# Side-chain replacements in a minibinder against a Vibrionaceae globin domain

The starting design is an 83-residue minibinder that lays its first two helices, and the loop between them, across a mostly helical face of a globin domain-containing protein from Vibrionaceae. All structures and effects described here are model predictions, untested by experiment.

Target sequence: MDHHEVFNDSYLRCNENPEFFTLFYQIFWESSDHFREMFADTDMNHQIQMLRASLHILMLASVSTDAKELVKRFGVRHGTTGYGVKPEDLDIWFECMLQTVSICDRNWTPEVELAWRQCFAKGIEVMKAHCSGYLPLVD

Starting binder sequence: DEEEREIRTLSSLADYLRQLYEELSFMDDEEEKEEILEVLESMLDSVTEDVEELIKNNPGNPVAYVAKEQFKELKAEVREKRQ

Modelled complex:
Amino acid sequence: MDHHEVFNDSYLRCNENPEFFTLFYQIFWESSDHFREMFADTDMNHQIQMLRASLHILMLASVSTDAKELVKRFGVRHGTTGYGVKPEDLDIWFECMLQTVSICDRNWTPEVELAWRQCFAKGIEVMKAHCSGYLPLVD
Amino acid sequence: DEEEREIRTLSSLADYLRQLYEELSFMDDEEEKEEILEVLESMLDSVTEDVEELIKNNPGNPVAYVAKEQFKELKAEVREKRQ
């Protein structure tokens, strides 16, 4: 099975759940007080909009040099001074996303998990390499 | 078959690019939208070249032609949106 097809079907099933993105943020904020504090005064609707777009951009970075450049530019622009995003934060972010998928995808299987990992591996690698970069969750 | 995998990847990519374009309707920030549209147009230029070469090497494969038309349609929509 093409992992892009498996991922796309899973994303569409998750997206049908109106609580999918809200649940992700709940799981992510519970994973560390640092993340909760990072978003303490943010507009939730805006954060969900950014998360939706960012999932597509990060996935596309695995198949497109142009998308990799977009990931780099967003990372530079949204990098923060002081307590910026660290490479390990991105790993935690993605594991929280996988946990959310395992709850929300009615047809979840280990094949679905593998597809998500394969689709996002390069995008996350690129973002980690350009440091404190882009977390689609931060204004 | 490597070419068969590449063709399926292009079909999936066409779907992903369309989905990203449709998600822009939910975004409030016009500067961020324009940045994404700029990248989308650049990606569509690049993948159009890739699919044309793939068609040259696989002239009987209908999936490649469908992907080409999907890229062409989306590219026109992106250009219109940027004006």

Binder helix 1 sets Tyr16, Leu17 and Leu20 against a target patch that includes His56, Ile57, Met59 and Leu60, while its Glu23 pairs with target Arg52. The loop hydrogen-bonds to target Gln49, and helix 2 runs past target Asp66, Ala67, Leu70 and Arg77. Every replacement is made in the binder, on the best design so far.

## Trial 1: Y16N

Binder Tyr16, in helix 1, lies against target His4, Asn8, Met59 and Leu60. The prediction for Y16N is a large gain in affinity, and the replacement is kept.

Asn16 hydrogen-bonds to target Asn8 and still touches Met59, while binder Glu32 gains a hydrogen bond to target His46. A compact amide with a polar partner apparently suits this site better than a bulky ring.

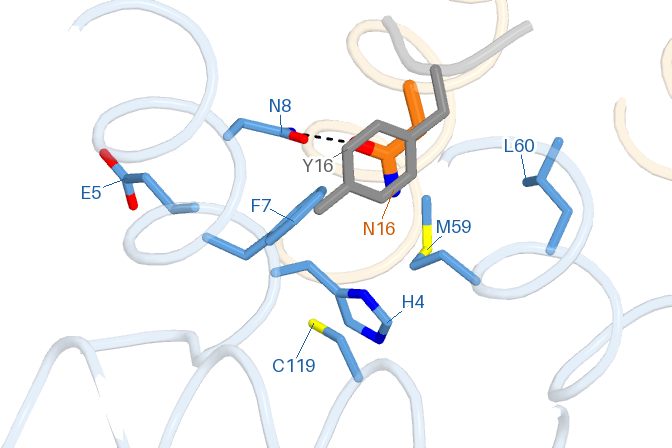
Y16N, with the old side chain in gray, the new one in orange and target residues, including His4, Asn8, Met59 and Leu60, in blue. In every panel, a dashed line is a polar contact in that particular model; the text goes by what most predictions agree on, which may be fewer bonds.

## Trial 2: M43H

Binder Met43, in helix 2, now rests on target Leu60 and Ser64. Once M43H is introduced, the design is predicted to bind more weakly, so methionine stays.

His43 touches only Ser64, and binder Glu23 loses its hydrogen bond to target Tyr11. A polar ring may be a poor match for this partly hydrophobic surface.

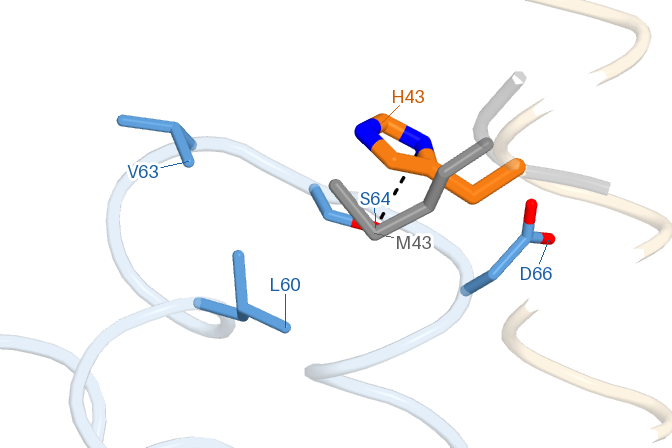
M43H beside target Leu60, Val63, Ser64 and Asp66.

## Trial 3: E35V

Binder Glu35, in helix 2, forms a salt bridge with target Arg77. The model estimates that E35V greatly diminishes binding, and it is discarded.

Val35 makes no lasting contact with the target, and the backbone hydrogen bond between binder Asp28 and target Gln49 also disappears. Short and uncharged, valine cannot pair with arginine, which probably costs helix 2 an anchor.

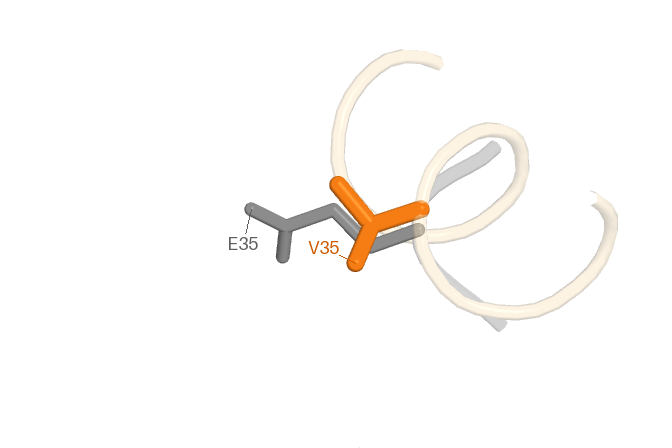
E35V, with the old binder laid onto the new pose and no target residue close enough to be drawn.

## Trial 4: V47F

Binder Val47, further along helix 2, has no consistent partner on the target. For V47F, the expected result is a gain in affinity, and it is carried forward.

Phe47 only grazes target Val63 and Ser64, but binder Leu13 now meets target Val63, and binder Gln19 meets target Leu12. The ring's own contact is so light that the benefit may come partly from helix 1 settling more closely.

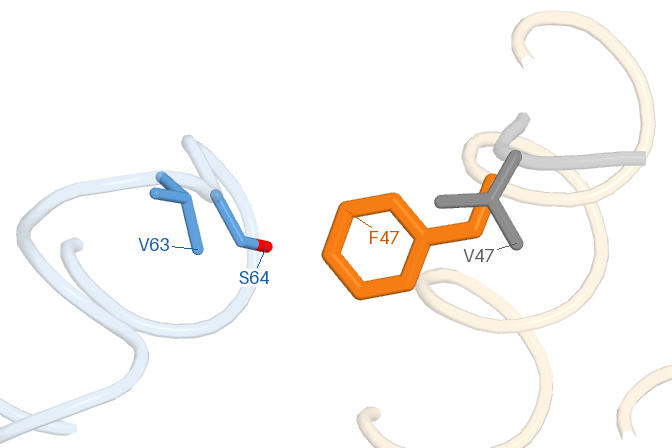
V47F beside target Val63 and Ser64.

## Trial 5: L20I+D28Y

Binder Leu20, in helix 1, nestles against target Ala53, His56 and Ile57. In the loop, binder Asp28 hydrogen-bonds to target Gln49 through both backbone and side chain. With L20I+D28Y, the design becomes a much weaker binder in the model, and neither replacement is kept.

Ile20 touches His56 and Leu60 but misses Ala53 and Ile57, while Tyr28 leans on Gln49 without hydrogen bonding. Either change could account for the loss.

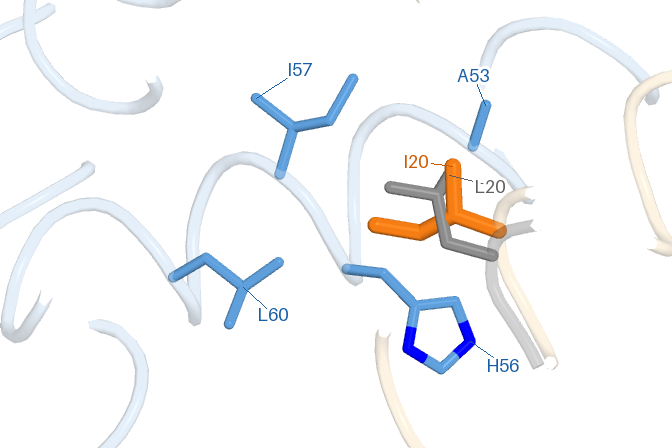
L20I beside target Ala53, His56, Ile57 and Leu60.

## Trial 6: N16F

Binder Asn16 hydrogen-bonds to target Asn8 and touches Met59. The calculation indicates that N16F reduces binding, so asparagine remains.

Phe16 spreads over target Phe7, Asn8, Tyr11, His56, Met59 and Leu60 but cannot make the hydrogen bond, and binder Glu23 loses its bond to target Tyr11. As with tyrosine, broader contact does not seem to compensate for the missing amide.

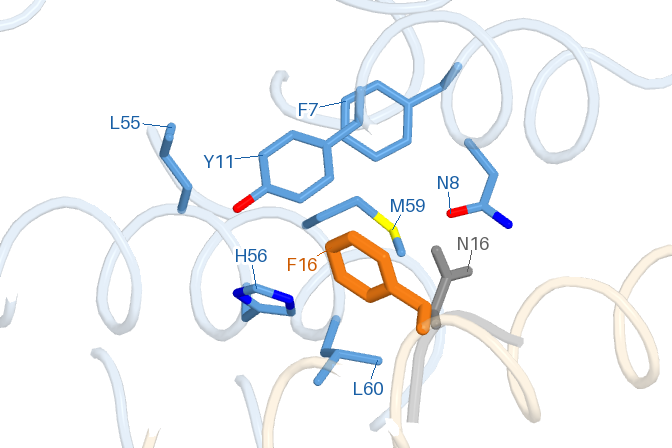
N16F among target Phe7, Asn8, Tyr11, His56, Met59 and Leu60.

## Trial 7: L20V+D28H

Binder Leu20 again starts against target Ala53, His56 and Ile57, and binder Asp28 is bonded to target Gln49. L20V+D28H is predicted to bring a large loss in affinity, and both replacements are dropped.

Val20 retains only His56, and His28 merely brushes target His46 and Gln49. Hydrophobic packing and loop hydrogen bonding suffer together, so this trial cannot apportion the loss.

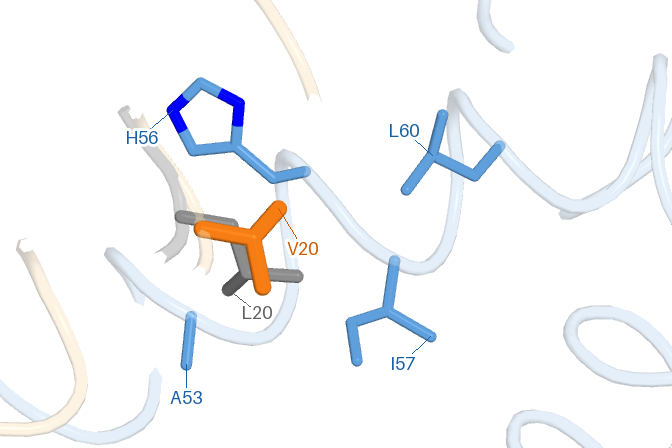
L20V, from the paired replacement, beside target Ala53, His56, Ile57 and Leu60.

## Trial 8: L20V

Here binder Leu20, the partner of target Ala53, His56 and Ile57, is replaced alone. Once L20V is in place, the modelled binding is far weaker, so leucine stays.

Val20 again reaches only His56, and binder Asp28, although unchanged, loses its bonds to target Gln49. L20V is therefore enough for a large loss without D28H, probably because valine is too short to fill the hydrophobic patch.

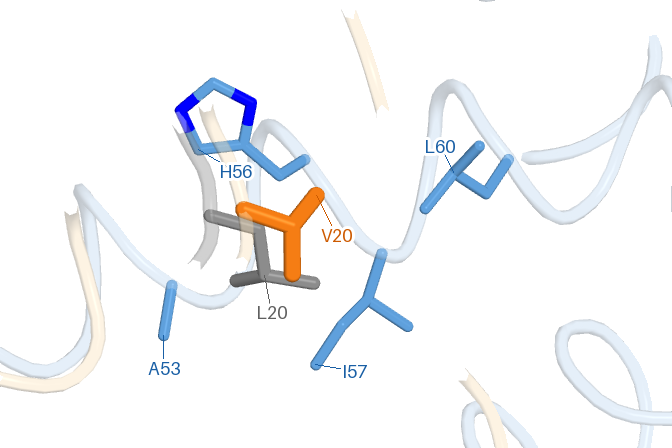
L20V alone, beside target Ala53, His56, Ile57 and Leu60.

## Trial 9: M43L

Binder Met43 still lies on target Leu60 and Ser64. The model estimates that M43L diminishes binding, and it is not retained.

Leu43 touches only Ser64, and the hydrogen bonds from binder Asp28 to target Gln49 are lost. Since leucine is nonpolar, hydrophobicity alone appears insufficient at this position.

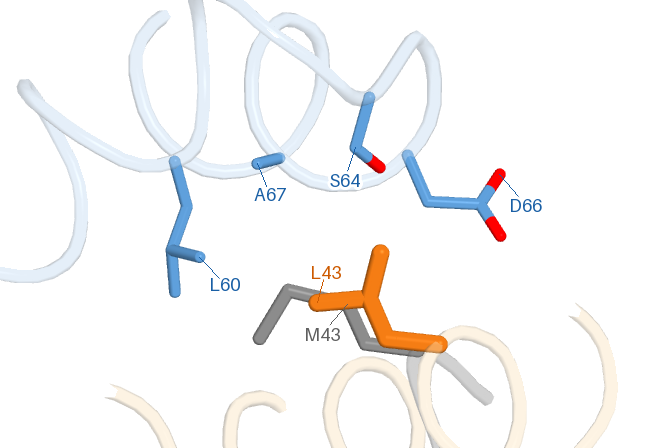
M43L beside target Leu60, Ser64, Asp66 and Ala67.

## Trial 10: M43I

The same binder Met43, next to target Leu60 and Ser64, now becomes isoleucine. The prediction for M43I is a gain in affinity, and it joins Y16N and V47F.

Ile43 touches target Ser64 and Ala67, and binder Ser12 gains contact with target Glu5. Isoleucine gives up Leu60 just as histidine and leucine do, so that contact cannot explain the differences. Its branch near the backbone may simply fit this surface better.

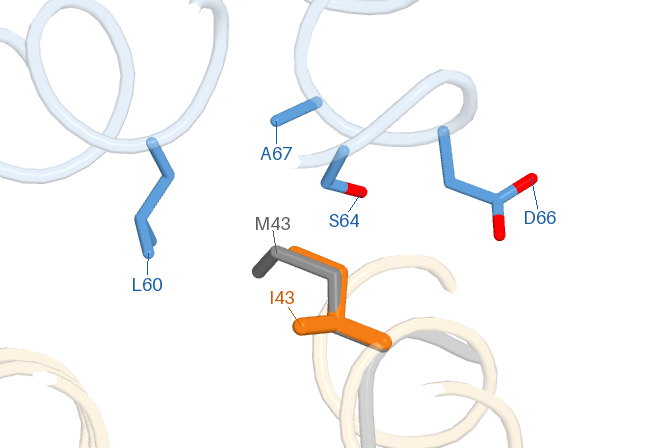
M43I beside target Leu60, Ser64, Asp66 and Ala67.

## Trial 11: M27F

Binder Met27, in the loop, makes only glancing contact with target Gln49, Met50 and Ala53. Once M27F is introduced, the design is expected to bind less tightly, so methionine stays.

Phe27 sits more firmly on Met50 and Ala53, but binder Ser12 parts from target Glu5, and binder Ser42 from target Asp66. The rigid ring may gain local contact by displacing both helices.

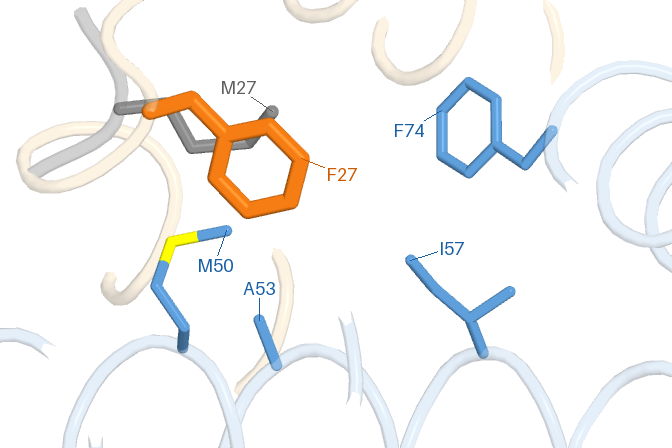
M27F near target Met50, Ala53, Ile57 and Phe74, with the old binder laid onto the new pose.

## Trial 12: N16F

In the best design so far, binder Asn16 hydrogen-bonds to target Asn8 and His56 and lies against His56 and Met59. The model estimates that N16F lowers binding in this background too, and it is discarded.

Phe16 contacts target Phe7, His56, Met59 and Leu60 without hydrogen bonding. Binder Glu23 again loses its bond to target Tyr11, suggesting that the ring also disturbs neighboring interactions.

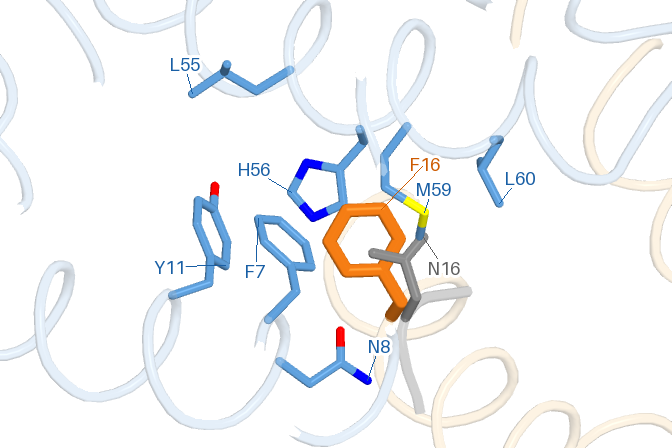
N16F among target residues including Phe7, Asn8, His56, Met59 and Leu60.

## Trial 13: D28E

Binder Asp28 holds target Gln49 through backbone and side-chain hydrogen bonds. For D28E, the prediction is no real difference in affinity, and aspartate is retained.

Glu28 preserves only the backbone bond. The side-chain bond thus seems dispensable, perhaps because water competes for it.

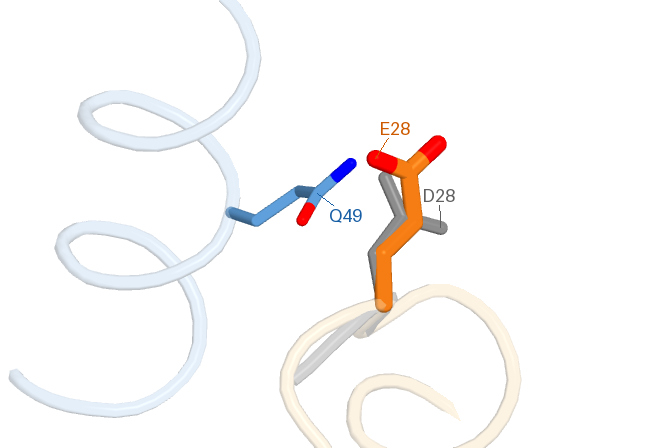
D28E beside target Gln49.

## Trial 14: E23D

Binder Glu23, in helix 1, hydrogen-bonds to target Tyr11 and forms a salt bridge with Arg52. With E23D, the design becomes a weaker binder in the model, so glutamate stays.

Asp23 hydrogen-bonds to target Tyr11 and His56 and still touches Arg52, but the salt bridge is gone. The charge is unchanged, so the shorter reach is the likely cause.

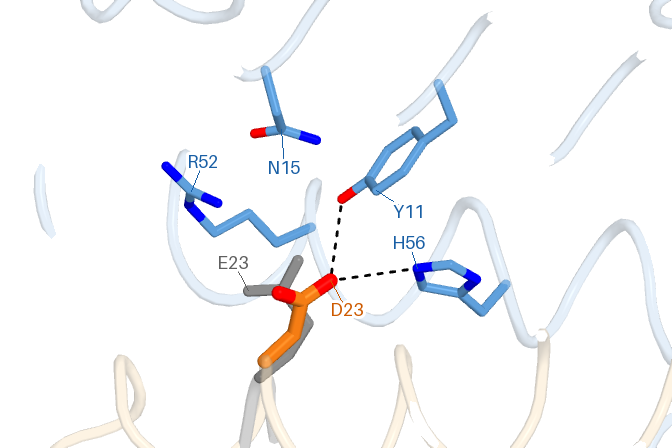
E23D among target Tyr11, Asn15, Arg52 and His56.

## Trial 15: S12T+L20F

Binder Ser12, in helix 1, touches target His4 and Glu5, hydrogen-bonds to Asp2 and makes a backbone bond with Asn8. Binder Leu20 lies on target Ala53, His56 and Ile57. The model estimates that S12T+L20F boosts binding, and both replacements are kept.

Thr12 stays against His4 and Glu5 without the hydrogen bonds. Phe20 keeps leucine's partners and adds target Leu60, while binder Glu23 gains hydrogen bonds to target Asn15 and His56. Fuller coverage of the hydrophobic patch is a plausible reason, but neither replacement is tested alone.

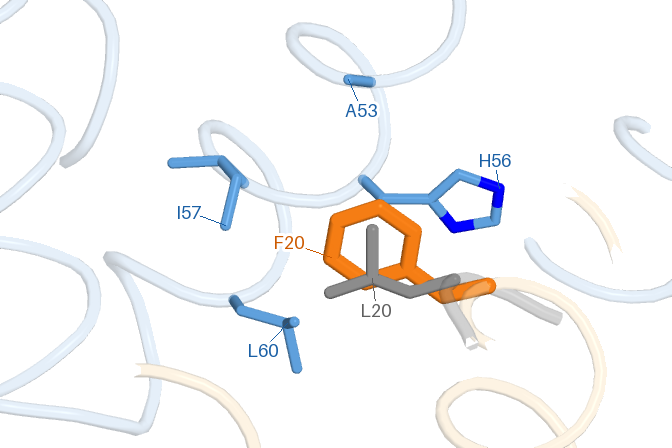
L20F beside target Ala53, His56, Ile57 and Leu60.

## Trial 16: T9V

Binder Thr9, in helix 1, hydrogen-bonds to target Asp2 and touches His4. T9V is predicted to leave affinity about the same, and threonine is retained.

Val9 has a similar shape and keeps the His4 contact, but has no hydroxyl for Asp2. That peripheral hydrogen bond probably contributes little.

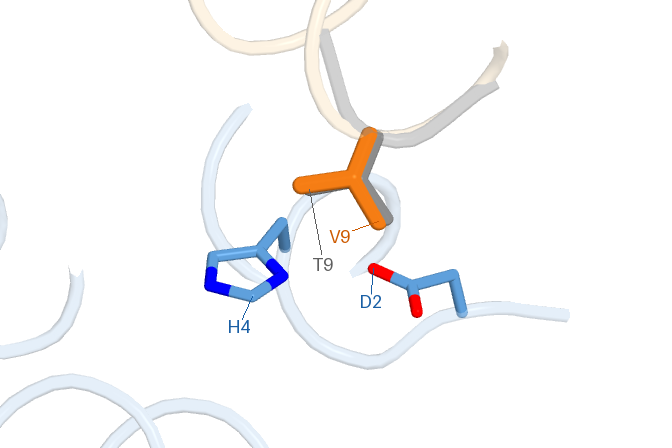
T9V beside target Asp2 and His4.

## The final design and what the target favors

The best design overall carries S12T+Y16N+L20F+M43I+V47F. It is predicted to bind far better than the starting design, with a confidently modelled interface.

Final binder sequence: DEEEREIRTLSTLADNLRQFYEELSFMDDEEEKEEILEVLESILDSFTEDVEELIKNNPGNPVAYVAKEQFKELKAEVREKRQ

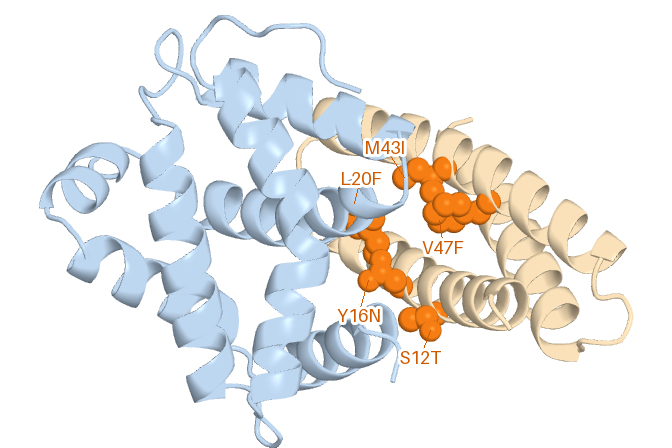
The whole final complex, with the target in pale blue, the binder in pale orange and side chains that differ from the start as orange spheres.

On binder helix 1, the predictions favor a small amide at position 16 to bond with target Asn8, and a large hydrophobic side chain at 20 to cover target Ala53, His56 and Ile57. Leucine serves there, as does phenylalanine alongside Thr12. Glutamates are favored at binder positions 23 and 35, reaching target Arg52 and Arg77, respectively. On helix 2, isoleucine at 43 and phenylalanine at 47 suit the surface around target Ser64. The binder loop holds target Gln49 through backbone bonds, with either acidic residue acceptable at 28, and position 9 tolerates threonine or valine.

The predictions argue against aromatic rings at binder position 16, valine at 20 or 35, aspartate at 23, phenylalanine at 27, and histidine or leucine at 43. Overall, they favor filling the hydrophobic patch while keeping the polar pairs around it within reach.